The target is a DUF2383 domain-containing protein from Myxococcota.

Target sequence: MLAAIMFAASLAATPEPGRLDDERTVLWTAIDDLRRSIALYQAALTIERWQPFPRVLRSKRRQLRRLVKLSVARGHGDPPVLWDPASVASPPERTAACARAVDQELRNAAIYETALAQGSSPAVERKLRAMHRRVREHHIVAFESCVRHG

Starting binder sequence: MSEIDPALAELLGIDEEDFEEVGARYAARHGLDPDEVLREVEEAFAQLRERFSVHEIFDLLDAAFPESIEKLPDAEYQDRAMSFVFRLAERYGR

Computed backbone of the complex, before any changes:
Amino acid sequence: MLAAIMFAASLAATPEPGRLDDERTVLWTAIDDLRRSIALYQAALTIERWQPFPRVLRSKRRQLRRLVKLSVARGHGDPPVLWDPASVASPPERTAACARAVDQELRNAAIYETALAQGSSPAVERKLRAMHRRVREHHIVAFESCVRHG
Amino acid sequence: MSEIDPALAELLGIDEEDFEEVGARYAARHGLDPDEVLREVEEAFAQLRERFSVHEIFDLLDAAFPESIEKLPDAEYQDRAMSFVFRLAERYGR
């Protein structure tokens, strides 16, 4: 593991800049997806203040700030936004908004699952596990309930 | 790793490692012992979990903050969320 990637290339193994690139790619992919979640949930809130959008949006904003701080601390920086936030369509009504949120949260969870399977530094893994747990145990449950009771 | 229930952390809008800091801020604002605040809020939440699912507690929280929850500064939200847990437990936990 030590020979894999953690700095510039190691002397004994294939260059491990791929492991540093893997960590950057993981963090930047997760950051981009959090920004997409925030944009989608903000768009829903411009229509009406449907539960649980306010609470989950707050959670996503906090996680974004923490993950960007971690990315900067790890030397990877804060990635640019490569998609147009103004292109996020407002949902037509509450059930559609919540169904879209379920899909977005499932996408979020898959990103964390893939990232955890690849392995990262303990600090990054701890953060991704915590975010993954919140998505699976709280956010998806809340939006699925919204779909059912909408 | 923190021993705080992840559901309590999500309700308070914090990461697990922030629990001591948030509890200390609450204690200072309310003239309380910070170690007692941490123990008491965990106890209160555990008692609520005996009666309510996590989802039900979140629904009650959402109803308690019908406006601008996503716009509150973190410190203001955390203070109100901590008080919510204590008030809810007082009403239903005993």
């Amino acid at each position: 593991m030590l020979a894999a990637i953690m700095f510039a290339a190691s002397l004994a193994a294939t260059p491990e800049p791929g492991r540093l690139d893997d960590e950057r790619t993981v963090l930047w992919t997760a950051i981009d997806d959090l920004r997409r979640s925030i944009a989608l949930y903000q768009a829903a809130l411009t229509i009406e203040r449907w539960q649980p959008f306010p609470r989950v949006l707050r959670s996503k904003r906090r996680q974004l700030r923490r993950l960007v701080k971690l990315s900067v601390a790890r030397g990877h920086g804060d990635p640019p936004v490569l998609w147009d936030p103004a292109s996020v369509a407002s949902p037509p009504e509450r059930t559609a908004a919540c169904a879209r949120a379920v899909d977005q949260e499932l996408r979020n969870a898959a990103i964390y699952e893939t990232a955890l399977a690849q392995g990262s530094s303990p600090a990054v893994e701890r953060k991704l596990r915590a975010m993954h747990r919140r998505v699976r145990e709280h956010h998806i449950v809340a939006f699925e309930s919204c779909v059912r009771h909408g | 790793m923190s021993e705080i229930d992840p559901a309590l952390a999500e309700l308070l809008g914090i990461d697990e490692e922030d629990f001591e800091e948030v509890g200390a801020r609450y204690a200072a604002r309310h003239g309380l012992d910070p170690d007692e605040v941490l123990r008491e809020v965990e106890e209160a939440f555990a008692q609520l979990r005996e009666r309510f699912s996590v989802h039900e507690i979140f629904d009650l929280l959402d109803a308690a903050f019908p406006e601008s929850i996503e716009k509150l500064p973190d410190a203001e939200y955390q203070d109100r969320a901590m008080s919510f847990v204590f008030r809810l437990a007082e009403r239903y936990g005993r």

All structures and binding effects described here are computed predictions, not measurements.

The first candidate carries I69->V, and its complex with the target is likely no different in strength from that of the starting design, which serves as the reference. Both residues rest against target P54 from a binder loop and hydrogen-bond through the backbone to target R58, so the extra carbon of isoleucine appears unnecessary. The reference is unchanged.

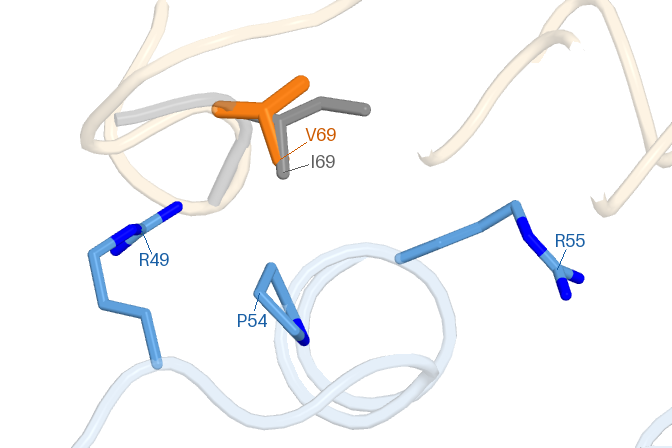
I69->V is shown near target R49, P54 and R55, with the old side chain gray, the new one orange and the target's residues blue. In every panel, a dashed line is a polar contact in that particular model; the description keeps to bonds found in a majority of the models.

When E10->F/E67->M is applied, contact with the target should weaken. In the binder's first helix, E10 forms a salt bridge with target R134 and hydrogen bonds with S59 and H139. Phenylalanine lies against target R55, R134, H138 and H139 but supplies none of these polar bonds, while M67 adds a loop backbone hydrogen bond to target R49. Losing the acid is the more plausible cause, although the replacements are not separated. Neither is kept.

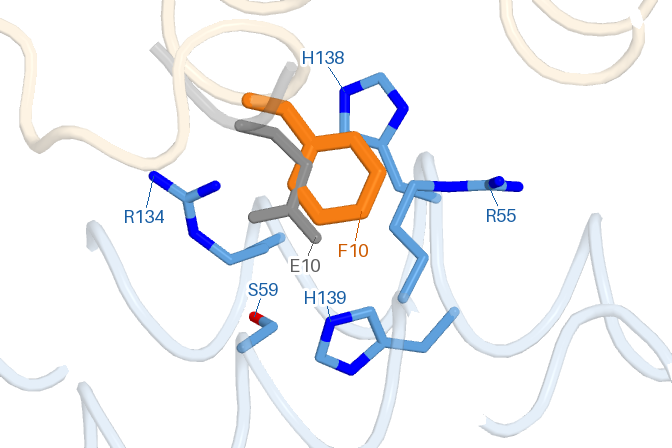
E10->F is shown with target R55, S59, R134, H138 and H139.

The Y77->D variant is predicted to perform far worse than the reference and is dropped. Y77, in the binder's fifth helix, lies against target R58, and with aspartate the binder cannot be placed reliably. An acid might seem a natural partner for arginine, but this site probably needs the broad surface of the ring.

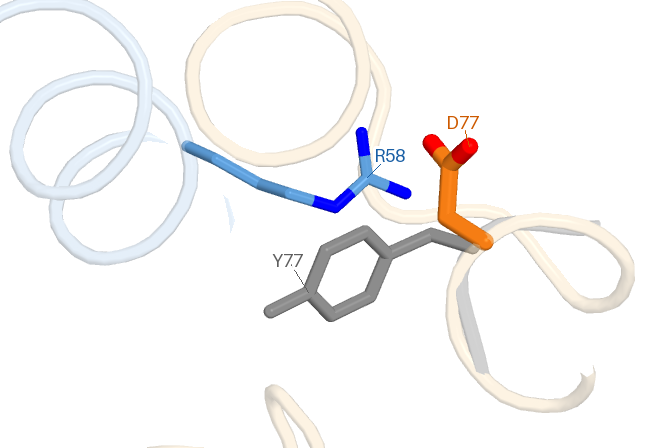
Y77->D is overlaid on the reference arrangement beside target R58.

The complex formed with D15->E/E16->R is likely about as tight as the reference, which stays in place. Binder loop residue D15 pairs with target R66 and K127 and hydrogen-bonds to Q63. Glutamate keeps the K127 bridge, gains one to R134 and leans on R66. At the start of the second helix, R16 gives up the bridges from E16 to target R133 and R134. Either those bridges matter little or E15 compensates.

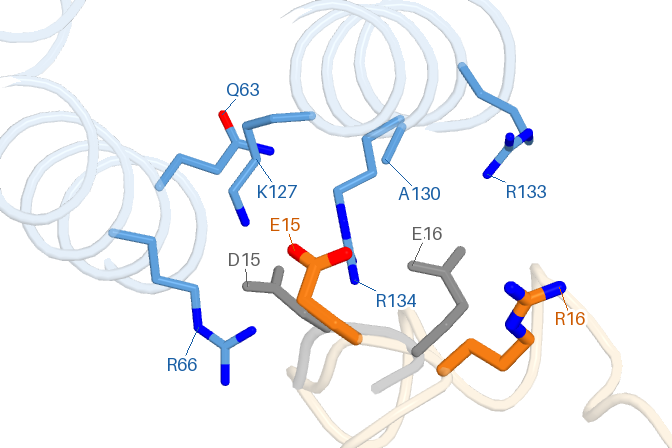
D15->E/E16->R is shown with target Q63, R66, K127, R133 and R134.

With E10->D/D15->L, binding is expected to weaken, and the pair is not adopted. D10 keeps the bridge to target R134, adds one to R133 and hydrogen-bonds to H138 instead of S59 and H139. L15 merely rests on target R66, without the former bonds to Q63, R66 and K127. Leucine cannot balance these basic neighbors, but this candidate alone does not assign the loss.

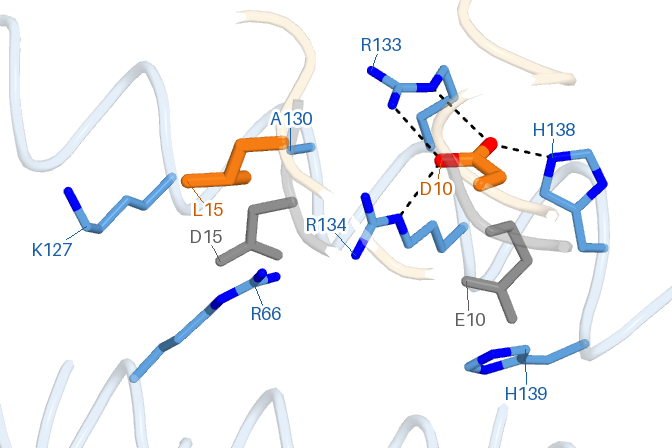
E10->D/D15->L is shown with target R66, K127, R133, R134, H138 and H139.

The E16->Y variant performs worse than the reference in the prediction and is discarded. Tyrosine loses the bridges to target R133 and R134 and only grazes R126, and binder E10 loses its hydrogen bond to target S59. Because R16 also lacks those bridges without a net penalty, the bulky ring may be part of the problem.

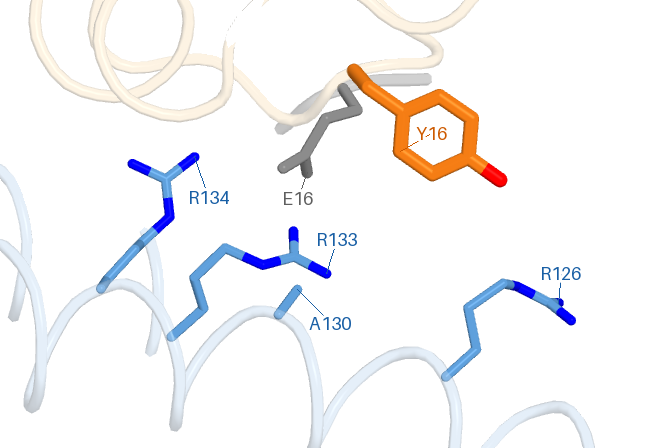
E16->Y is shown with target R126, A130, R133 and R134.

The complex bearing I14->Y/D74->Q is likely far looser, so the reference stands. Binder loop residue I14 hydrogen-bonds through its backbone to target R134, and D74 in the fifth helix bridges target R58, R62 and R65. The variant has no dependable docked structure. Removing the charge from that arginine cluster or crowding the loop with a ring could each be responsible.

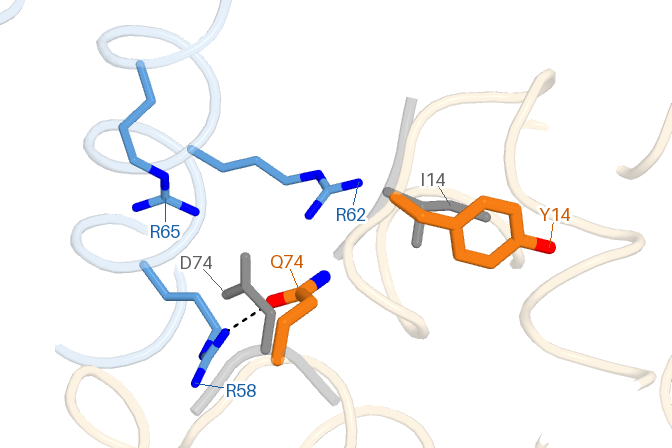
I14->Y/D74->Q is shown with target R58, R62 and R65.

Applying F58->I/D74->N should weaken contact with the target. In the binder's fourth helix, isoleucine still touches target R55 but no longer reaches H138 as the ring did. N74 replaces the aspartate's salt bridges with a hydrogen bond to target R58. Elsewhere, binder E10 loses its bonds to target S59 and H139, and binder D62 stops resting on target R55. The result fits a need for charge at position 74 without isolating it, and the candidate is set aside.

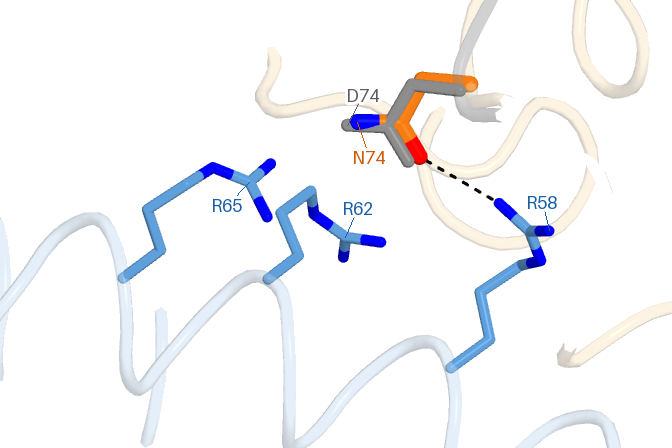
D74->N is shown with target R58, R62 and R65.

The G13->S/D62->N variant is computed to perform far worse and is not retained. Binder G13 offers a loop backbone hydrogen bond to target R62, while binder D62, in the fourth helix, lies against target Q51 and bridges R55. No reliable complex emerges for the variant. Serine may restrict a turn that needs glycine, and asparagine removes a charge, but their shares are unknown.

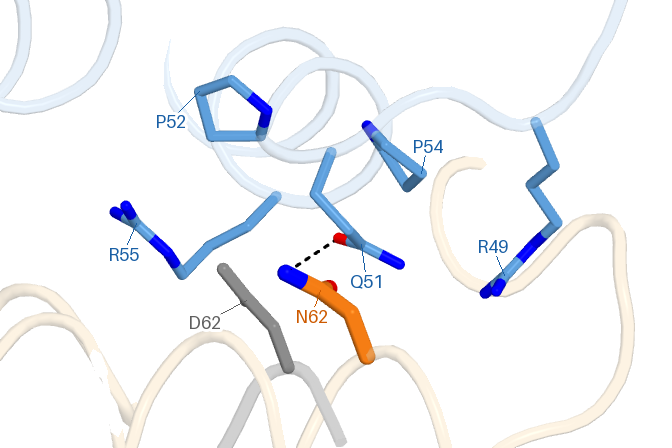
D62->N is shown with target R49, Q51, P52, P54 and R55.

The complex with H55->S is likely as tight as before, leaving the reference unchanged. Binder H55, in the fourth helix, hydrogen-bonds to target S145, whereas the shorter serine finds no lasting partner. That bond appears to contribute little.

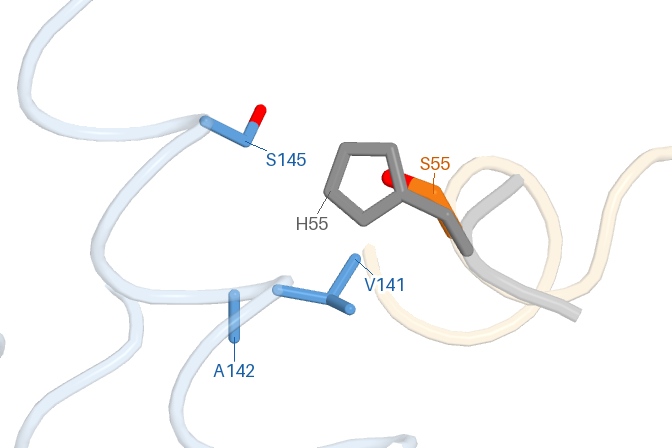
H55->S is shown with target V141, A142 and S145.

When D18->Y is applied, binding should weaken greatly. D18, in the binder's second helix, bridges target R62 and R66, and the tyrosine variant has no well-defined position on the target. A small acid apparently suits these arginines much better than a large neutral ring, and D18 stays.

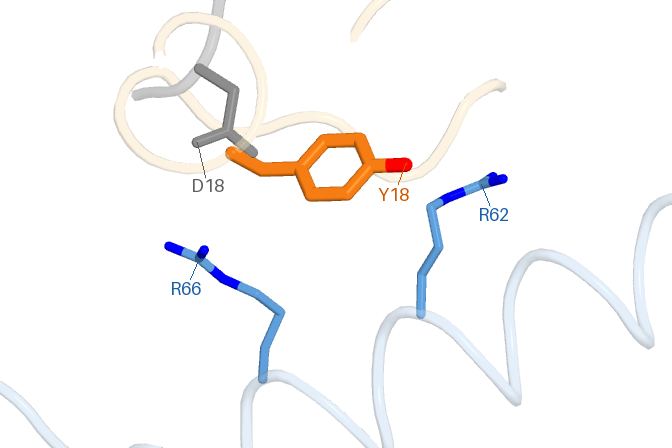
D18->Y is shown with target R62 and R66.

The D18->S/Y77->N variant is predicted to perform far worse and is also dropped. The binder docks differently, and neither new residue holds a consistent contact. The bridges to target R62 and R66 and the ring against target R58 disappear together. Earlier single replacements show that both positions are sensitive, so either could account for the loss.

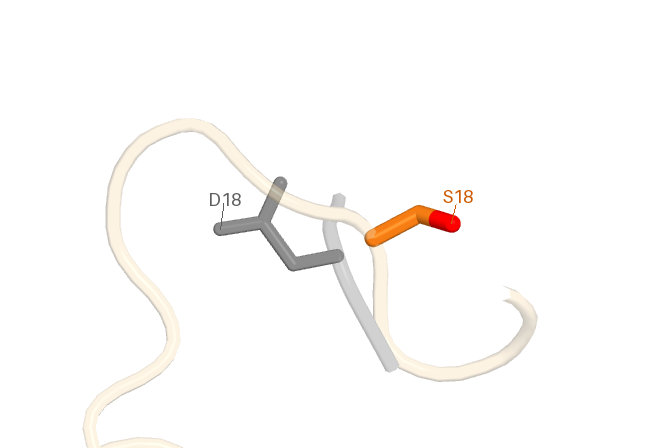
D18->S is shown with the reference binder overlaid on the new arrangement, with no target residue near enough to draw.

The complex bearing F65->H/E67->A is likely looser, and the reference is retained. In this binder loop, position 65 has no persistent target contact before or after, and position 67 only brushes target R49. The backbone hydrogen bond from binder P73 to target R58 is lost. Direct contacts do not explain the result, though a change in loop shape might.

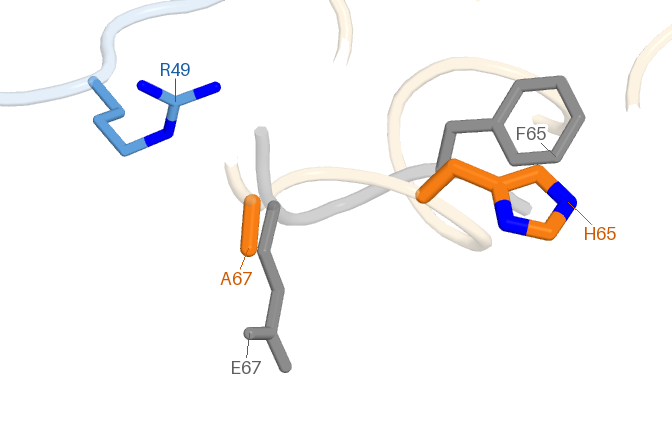
F65->H/E67->A is shown with target R49.

With H55->L, binding should persist essentially unchanged. Leucine trades the hydrogen bond to target S145 for nonpolar contact with A142, while target R62 gains a bridge from binder D15 and loses that from D74. As with serine, the position appears tolerant, and the replacement is not carried forward.

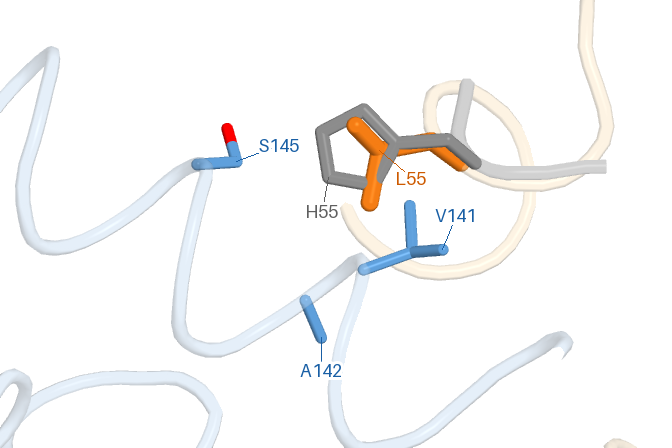
H55->L is shown with target V141, A142 and S145.

The A7->S/E16->Q variant is predicted to perform on par with the reference, which remains. Position 7, in the binder's first helix, skims target H138 with either residue. Glutamine loses the bridges to target R133 and R134 at no evident cost, further suggesting that the charge at position 16 is dispensable.

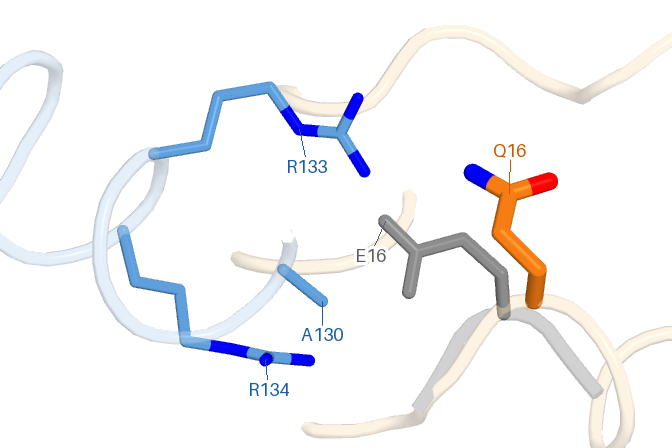
E16->Q is shown with target A130, R133 and R134.

The complex with E10->D alone is likely tighter, and this candidate becomes the reference. Aspartate keeps the R134 bridge and the close fit against target R134 and H138. It gives up hydrogen bonds to target S59 and H139 but gains one to H138 and a bridge to R133. The shorter side chain seems to position the charge better, which also points to D15->L as the liability in the earlier pair.

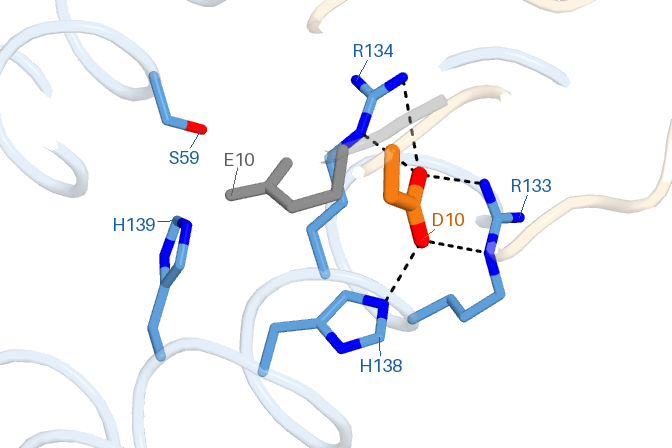
E10->D is shown with target S59, R133, R134, H138 and H139.

When H55->N/P73->A is applied to this new reference, binding should weaken greatly. Binder H55 now lies against target V141 and S145, whereas N55 meets target Q51 and hydrogen-bonds to R55. A73 loses the proline's loop backbone bond to target R58. The binder shifts, gaining hydrogen bonds from D10 to target S59 and H139 and from the G13 backbone to R66. Binder D18, F58 and D62 lose contacts with target R62, H138 and Q51, respectively. Proline may have been holding the loop in shape. Neither replacement is kept.

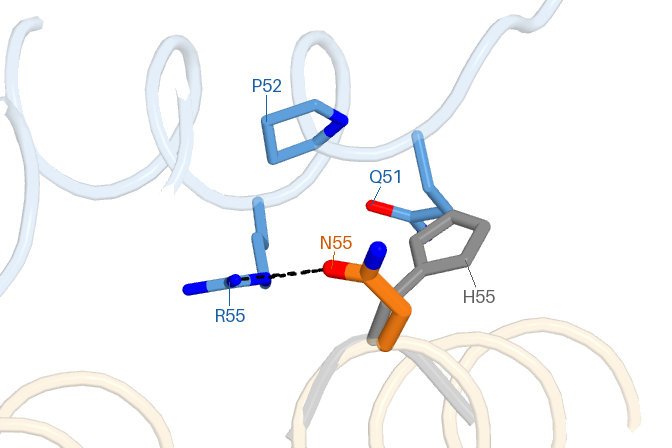
H55->N is shown with target Q51, P52 and R55, with the reference binder overlaid on the new arrangement.

The D15->E/H55->N variant is predicted to perform better than the reference and replaces it. Binder D15 bridges target R62, R66 and K127, while the longer E15 keeps the K127 bridge and lies along both arginines. N55 again engages target Q51 and R55. The binder shifts, with the same losses at D18, F58 and D62 and the same gains at D10, and binder D62 now bridges target R49. Neither replacement can be credited alone, but the comparison implicates P73->A in the preceding result.

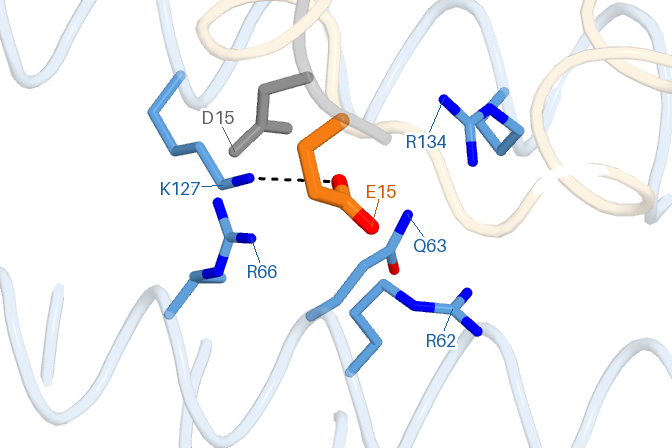
D15->E is shown with target R62, Q63, R66, K127 and R134.

This last candidate, carrying E10->D/D15->E/H55->N, is the best overall. It ranks far above the starting design in predicted binding, and its interface is modelled with confidence.

Final binder sequence: MSEIDPALADLLGIEEEDFEEVGARYAARHGLDPDEVLREVEEAFAQLRERFSVNEIFDLLDAAFPESIEKLPDAEYQDRAMSFVFRLAERYGR

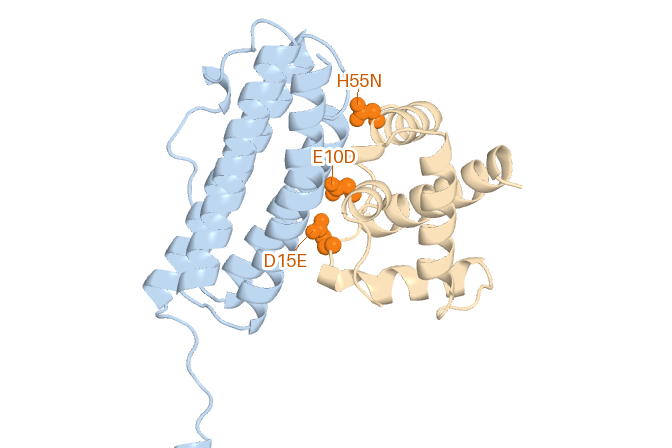
The final complex is shown with the target pale blue, the binder pale orange and the side chains from E10->D/D15->E/H55->N as orange spheres.

The predictions favor a binder that presents well-placed acids to this arginine-rich surface. They prefer aspartate at binder position 10, beside target R134, H138 and H139, an acid at 15 for target K127, and aspartate at 18 for target R66. Binder D62 and D74 also bridge target arginines and appear worth keeping, although each was changed only in a pair. Asparagine at binder position 55, facing target Q51 and R55, is favored together with E15.

The predictions also favor retaining binder Y77 and, less certainly, G13, I14, F58, F65 and P73. Y77 and P73 are not among the final design's direct contacts, so they may partly serve to support its shape. Position 69 accepts valine, and position 16 seems not to need its charge. The changes to avoid are aromatic rings at 10, 16 or 18, leucine at 15, small polar residues at 77, and neutralizing the acids at 62 and 74.